Researcher: A phenylalanine among leucines and valines, bordered by charged residues, marks this site on the MH1 domain of rat Mothers against decapentaplegic homolog 7.

The target: KAVRGAKGHHHPHPPSSGAGAAGGAEADLKALTHSVLKKLKERQLELLLQAVESRGGTRTACLLLPGRLDCRLGPGAPASAQPAQPPSSYSLPLLLCKVFRWPDLRHSSEVKRLCCCESYGKINPELVCCNPHHLSRLCELESP

The starting 64-residue minibinder: QKKKKKKSAEEMEEELLDWLERVGLSKRTQRYIIRLMRIFWMVHGGAGARWWWEFFREIAENLQ

The predicted pose of the binder on its target:
């Protein structure tokens, strides 16, 4: 009997959430960015685009998104259960800053939220502002 | 792997416009996708732009 090659009858895409220290960072970034962008409604997308295209020259509104859009905190991961994710994962606001403003951004310590933002000073809000121009980068010498 | 074929901005934009024509999205949605493409090109360069096309197409479908 000729044998048929088993041609990917099982090809579930297992999670690629491997937190590779160097090699996986770009893949994580793209997966998280895709997850965020596909959830945006037209108004949210317009806000994001206006903010990025303005390059900070025009004040733009907060882009409030659920803090649980991280791929690890998607459908079932309770924040209270605290699966202490390593520092290698990005929060939503940091992710959008990296994708749309500073591709070399690495840590939340490099940015500071502006006081005009609704998320300023809040701890774990249900909705968090992800407008990239509501954070500034500390390595820039130009002060806001 | 040996050499990355460098696609010009023209080739990528033409590819996107061709796709947008086939799908029949509204003009406003088409404009959003083009704006995203330009921003990603400026921030990430052309080397990764093809990978982002798939994301842009899925985003456009969500905007319908």
């Amino acid at each position: 009997k000729a044998v048929r090659g088993a041609k990917g009858h099982h090809h579930p895409h297992p999670p690629s959430s491997g937190a590779g220290a160097a090699g996986g960072a770009e893949a994580d970034l793209k997966a998280l960015t895709h997850s965020v962008l596909k959830k945006l409604k037209e108004r949210q997308l317009e806000l994001l685009l206006q903010a990025v295209e303005s390059r900070g020259g025009t004040r733009t509104a907060c882009l409030l998104l659920p803090g649980r859009l991280d791929c690890r905190l998607g459908p079932g991961a309770p924040a209270s259960a605290q699966p202490a994710q390593p520092p290698s994962s990005y929060s939503l606001p940091l992710l959008l800053c990296k994708v749309f403003r500073w591709p070399d951004l690495r840590h939340s310590s490099e940015v500071k939220r502006l006081c005009c933002c609704e998320s300023y000073g809040k701890i774990n809000p249900e909705l968090v502002c992800c407008n990239p121009h509501h954070l500034s980068r500390l390595c820039e010498l130009e002060s806001p | 792997q040996k050499k990355k074929k460098k696609k010009s901005a023209e080739e990528m934009e033409e590819e996107l416009l061709d796709w947008l024509e086939r799908v029949g999205l509204s003009k406003r949605t088409q404009r959003y996708i083009i704006r995203l493409m330009r921003i990603f090109w400026m921030v990430h360069g052309g080397a990764g732009a093809r990978w982002w096309w798939e994301f842009f197409r899925e985003i456009a479908e969500n905007l319908q």

How do they meet?

Modeller: All structures and outcomes here are computed, not measured. Binder helix 2 covers that phenylalanine, target Phe100, along with Leu49 and nearby glutamates. Helix 3 follows the target from Lys30 to Leu45.

Researcher: Does M12L/V43I/E58D/I59V bind less well than the start?

Modeller: No, about as well in prediction, so the start remains the incumbent. Binder Ile43 adds target Arg101, Asp58 and Val59 keep their predecessors' contacts, and Leu12 stays off the interface.

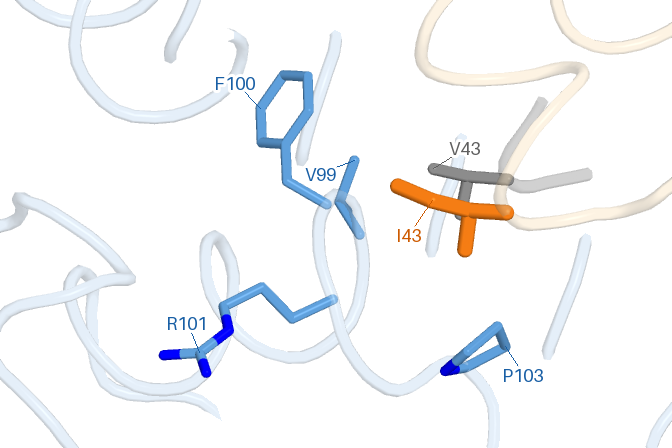
V43I near target Phe100, Arg101 and Pro103, with the old side chain gray, the new orange and target residues blue. Dashes in these pictures mark polar contacts in a single prediction; some don't hold up in repeat predictions, and the text doesn't count them.

Researcher: Briefly: F55V and binding?

Modeller: A slight predicted improvement, carried forward. The smaller helix 3 side chain keeps target His34 and gives up Lys30, which doesn't explain the gain.

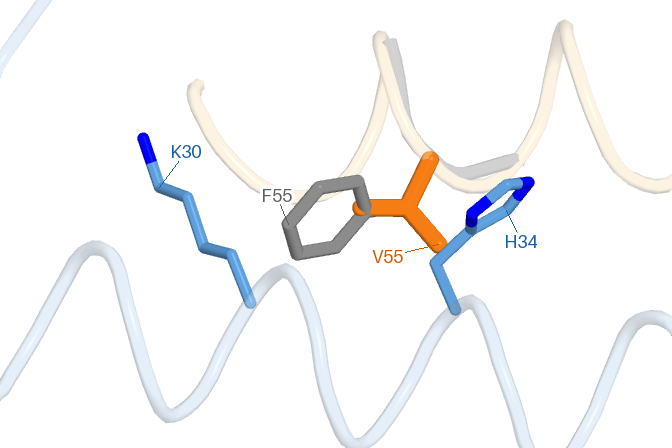
F55V near target Lys30 and His34, the old binder overlaid on the new pose.

Researcher: Does K6H/Y32R/A47S/W51Y hold on more tightly?

Modeller: Seemingly not; its predicted grip loosens, and no reliable arrangement emerges. Binder Tyr32 lies against target Leu45 and Leu49 and hydrogen-bonds to Glu42 and Glu46. Arginine may suit those leucines poorly, but no edit is isolated.

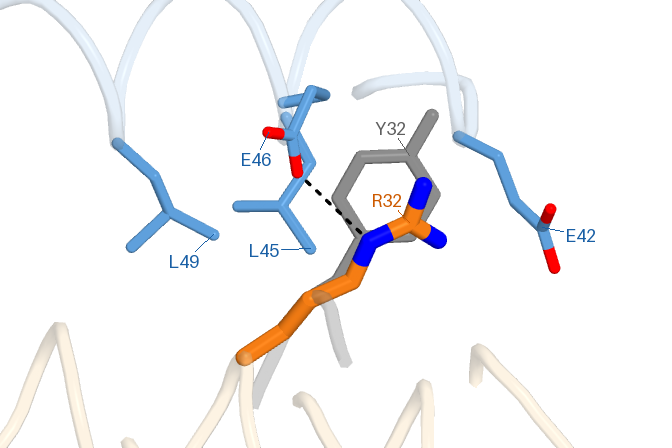
Y32R near target Glu42, Leu45, Glu46 and Leu49.

Researcher: With W51F, would the complex be more or less stable?

Modeller: About equally stable, as modelled, so the incumbent stays. The smaller helix 3 ring leaves target Glu26 but still rests on Lys30 as the binder shifts.

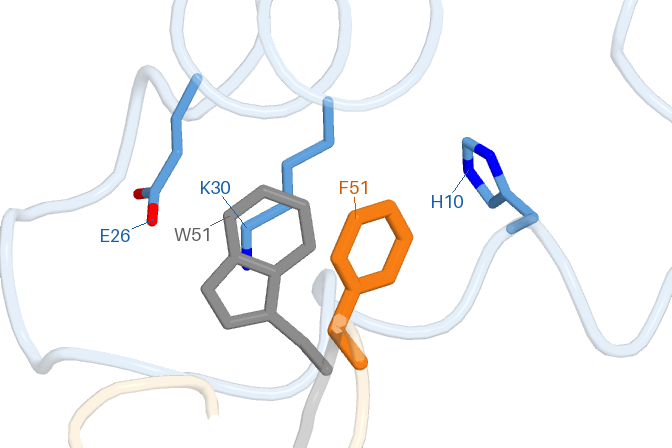
W51F near target His10, Glu26 and Lys30.

Researcher: Assume M12L/F40L/V43K/W51Y. Is binding predicted to drop?

Modeller: Yes, probably. Binder Leu40 keeps target Val99 and Phe100, but Lys43 trades valine's packing against target Phe100 and Pro103 for a hydrogen bond to Arg101's backbone. Losing that nonpolar cover may contribute.

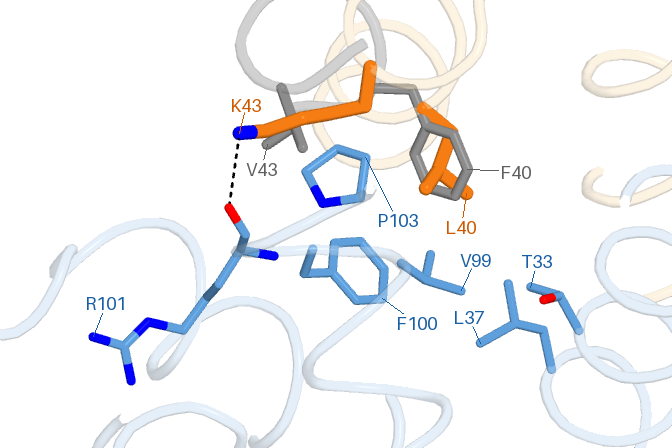
V43K/F40L near target Val99, Phe100, Arg101 and Pro103.

Researcher: Does V43I/A47S/W51Y/I59V bind less well than the incumbent?

Modeller: Yes, less well in prediction. Binder Ser47, in a loop, gains a hydrogen bond to target Glu26, and Tyr51 bonds to the target backbone. However, the binder shifts and its Tyr32 leaves target Glu42, possibly outweighing those gains.

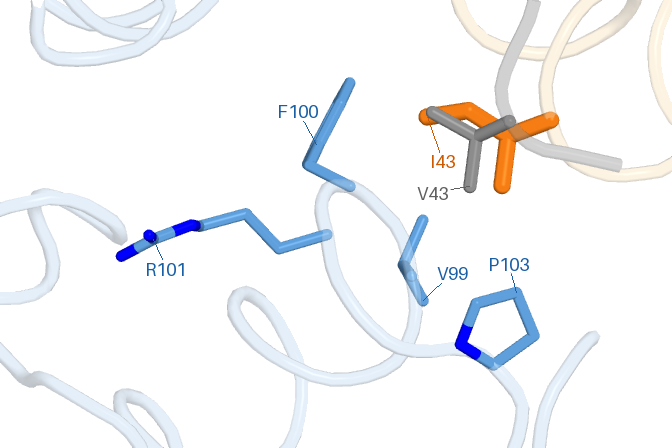
V43I near target Val99, Phe100 and Pro103.

Researcher: Briefly: W52T and binding?

Modeller: Predicted to impair it. Binder Trp52, on helix 3, spans target Leu29, Lys30, Thr33 and Val99. Threonine, presumably too short to bridge them, makes no lasting contact, and the binder moves.

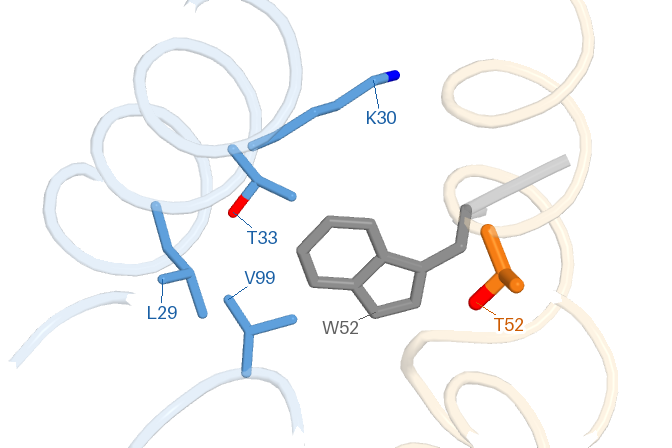
W52T near target Leu29, Lys30, Thr33 and Val99.

Researcher: Does I59W hold on more tightly?

Modeller: Seemingly not; its computed grip stays similar, and the incumbent stands. Tryptophan reaches from helix 3 beyond target Leu37 to His34, Lys38 and Leu45. Binder Tyr32 meanwhile loses its hydrogen bonds, perhaps cancelling the benefit.

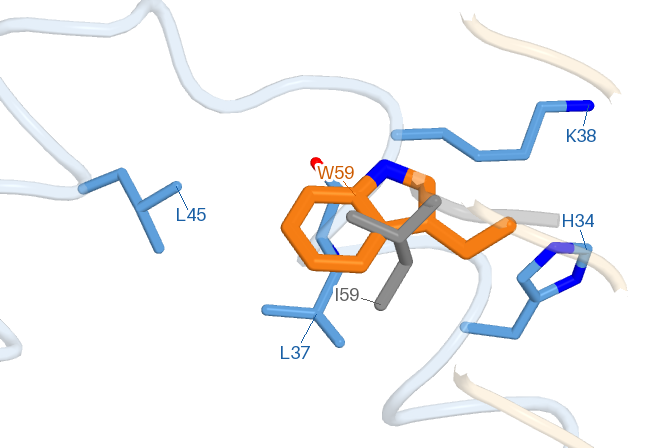
I59W near target His34, Leu37, Lys38 and Leu45.

Researcher: Would T29A/W51F/E58D/I59V make the complex more or less stable?

Modeller: Slightly more stable, as predicted, and all are carried forward. Binder Asp58 and Val59 both add target Lys38, whose charged tip suits an acid and whose hydrocarbon stem suits valine. Binder Ala29 has no lasting contact. W51F alone changes little, and the gain cannot be assigned to one edit.

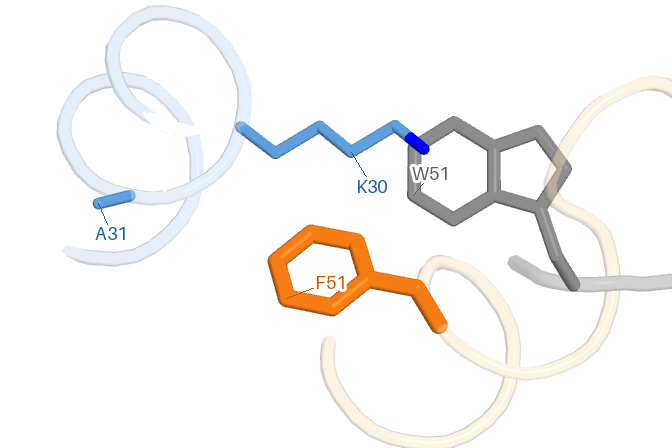
W51F near target Lys30 and Ala31, the old binder overlaid on the new pose.

Researcher: Suppose F40L is introduced. Is binding predicted to drop?

Modeller: No, it's predicted to stay level, so the edit isn't kept. On helix 2, leucine touches target Phe100 where the incumbent's phenylalanine has no stable partner, apparently too little to matter alone.

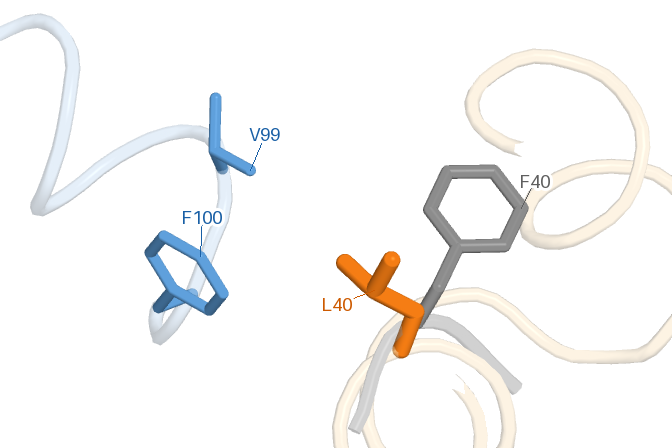
F40L near target Val99 and Phe100.

Researcher: Does E10A/M37R/F40L/E54L bind less well?

Modeller: No, it's predicted to bind far better and becomes the incumbent. Binder Leu40 meets target Phe100, and binder Leu54 grazes target His34, while Ala10 and Arg37 make no lasting contact with the target. Binder Phe51 also gains target His34. These modest changes don't explain so large a gain, and F40L alone doesn't reproduce it.

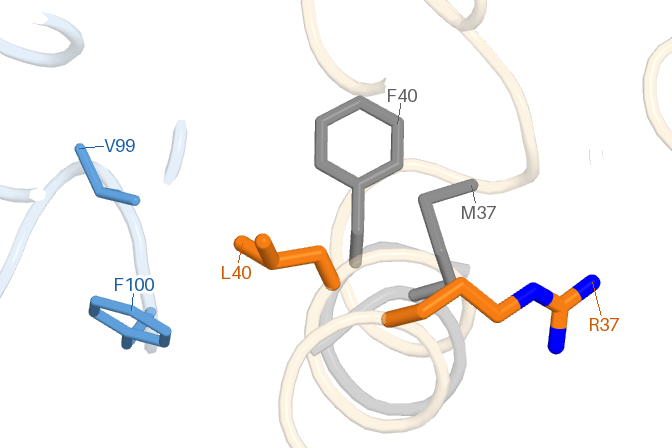
F40L/M37R with target Val99 and Phe100.

Researcher: Briefly: V59E and binding?

Modeller: Predicted to impair it severely, leaving the binder's placement uncertain. Binder Val59 sits against target Leu37, where burying a carboxylate is probably costly.

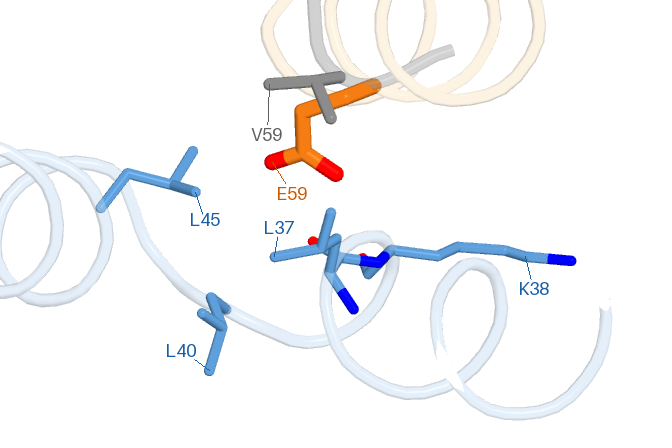
V59E near target Leu37, Lys38, Leu40 and Leu45.

Researcher: Does W41I hold on more tightly?

Modeller: Seemingly yes, by prediction, and it is carried forward. Neither side chain at this helix 2 position steadily touches the target, so the effect is probably indirect. Binder Leu36 gains target Leu45 and Leu48, although salt bridges to target Glu42 and Glu46 disappear.

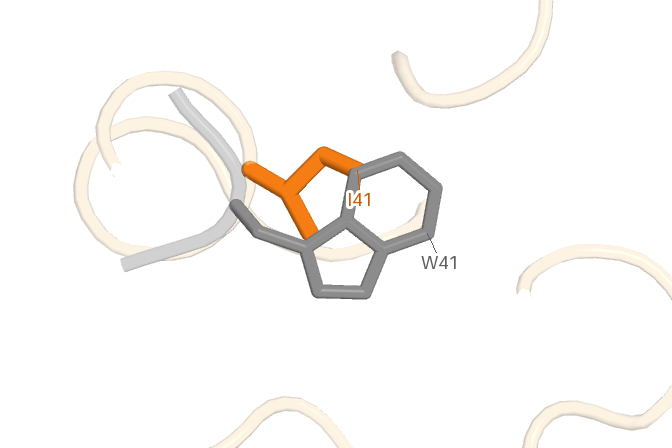
W41I, the old binder overlaid on the new pose, with no target residue close enough to draw.

Researcher: With F51E/W52S/W53Y/R57S, would the complex be more or less stable?

Modeller: Far less stable, as modelled. Binder Glu51 pairs with target Lys30 but approaches the like-charged Glu26, and binder Ser52 loses tryptophan's hold on target Thr33. Repulsion and lost packing may both contribute. Binder positions 53 and 57 remain off the interface.

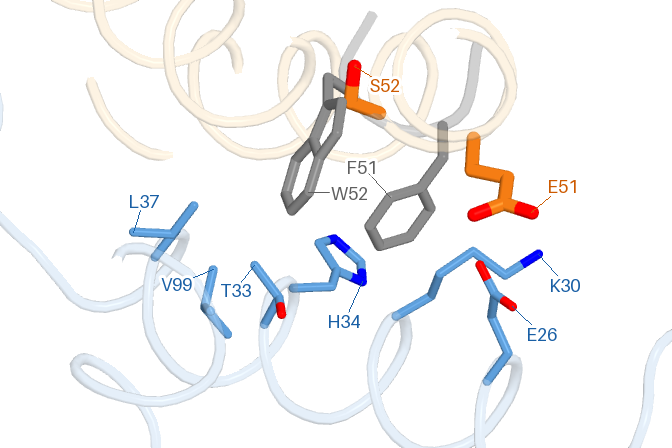
F51E/W52S near target Glu26, Lys30 and Thr33.

Researcher: Assume V59E goes into this incumbent. Is binding predicted to drop?

Modeller: Yes, it's predicted to drop sharply, again without a dependable placement. Binder Val59 now touches target Leu37, Lys38 and Leu45. The lysine apparently cannot compensate for putting an acid between leucines.

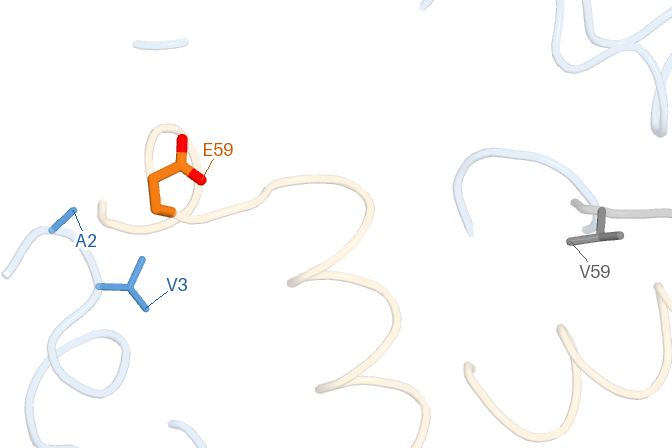
V59E with target Ala2 and Val3, the old binder overlaid on the new pose.

Researcher: Does Y32I/I39K/F51D/R57S bind less well?

Modeller: No, about as well in prediction, so the incumbent stays. Binder Ile32 retains target Leu45, Glu46 and Leu49, binder Lys39 keeps target Val52 and bonds to its backbone, and binder Asp51 forms a salt bridge with target Lys30. These may offset lost contact with target Glu42 and His34.

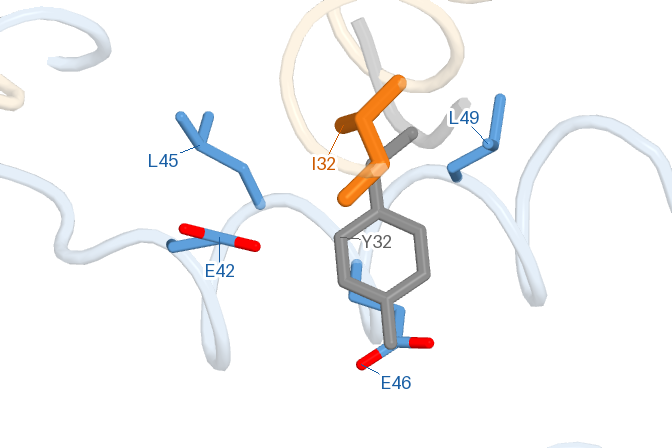
Y32I near target Glu42, Leu45, Glu46 and Leu49.

Researcher: Which candidate is best overall?

Modeller: The one carrying E10A/T29A/M37R/F40L/W41I/W51F/E54L/F55V/E58D/I59V. It is predicted to bind far better than the start, with a confidently modelled interface.

Its sequence: QKKKKKKSAAEMEEELLDWLERVGLSKRAQRYIIRLRRILIMVHGGAGARFWWLVFRDVAENLQ

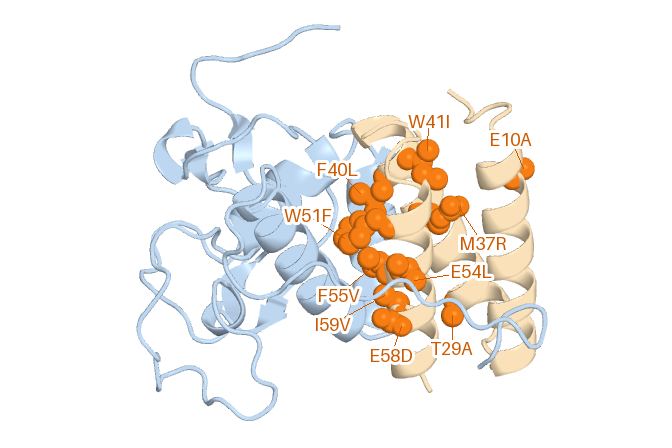
The final complex, target pale blue and binder pale orange, with side chains that differ from the start as orange spheres.

Researcher: What does this target want from a binder?

Modeller: The predictions favor nonpolar packing from two helices, with polar contacts at the edges. On binder helix 2, Tyr32 and Leu36 cover the target's Leu45 and Leu49, while nonpolar side chains at 40 and 43 cover target Phe100. Binder Arg35 pairs with target Glu53, and binder His44 bonds to target Val99's backbone.

On helix 3, they favor tryptophan at 52 against target Thr33, valine slightly over phenylalanine at 55, an acid at 58 beside target His34, and a nonpolar residue at 59 against target Leu37. Position 51, by target Lys30, is more permissive, though every candidate with tyrosine there trends worse, always alongside other edits.

The predictions argue most clearly against glutamate at binder position 59 and shrinking Trp52, and more tentatively against arginine at 32 or lysine at 43.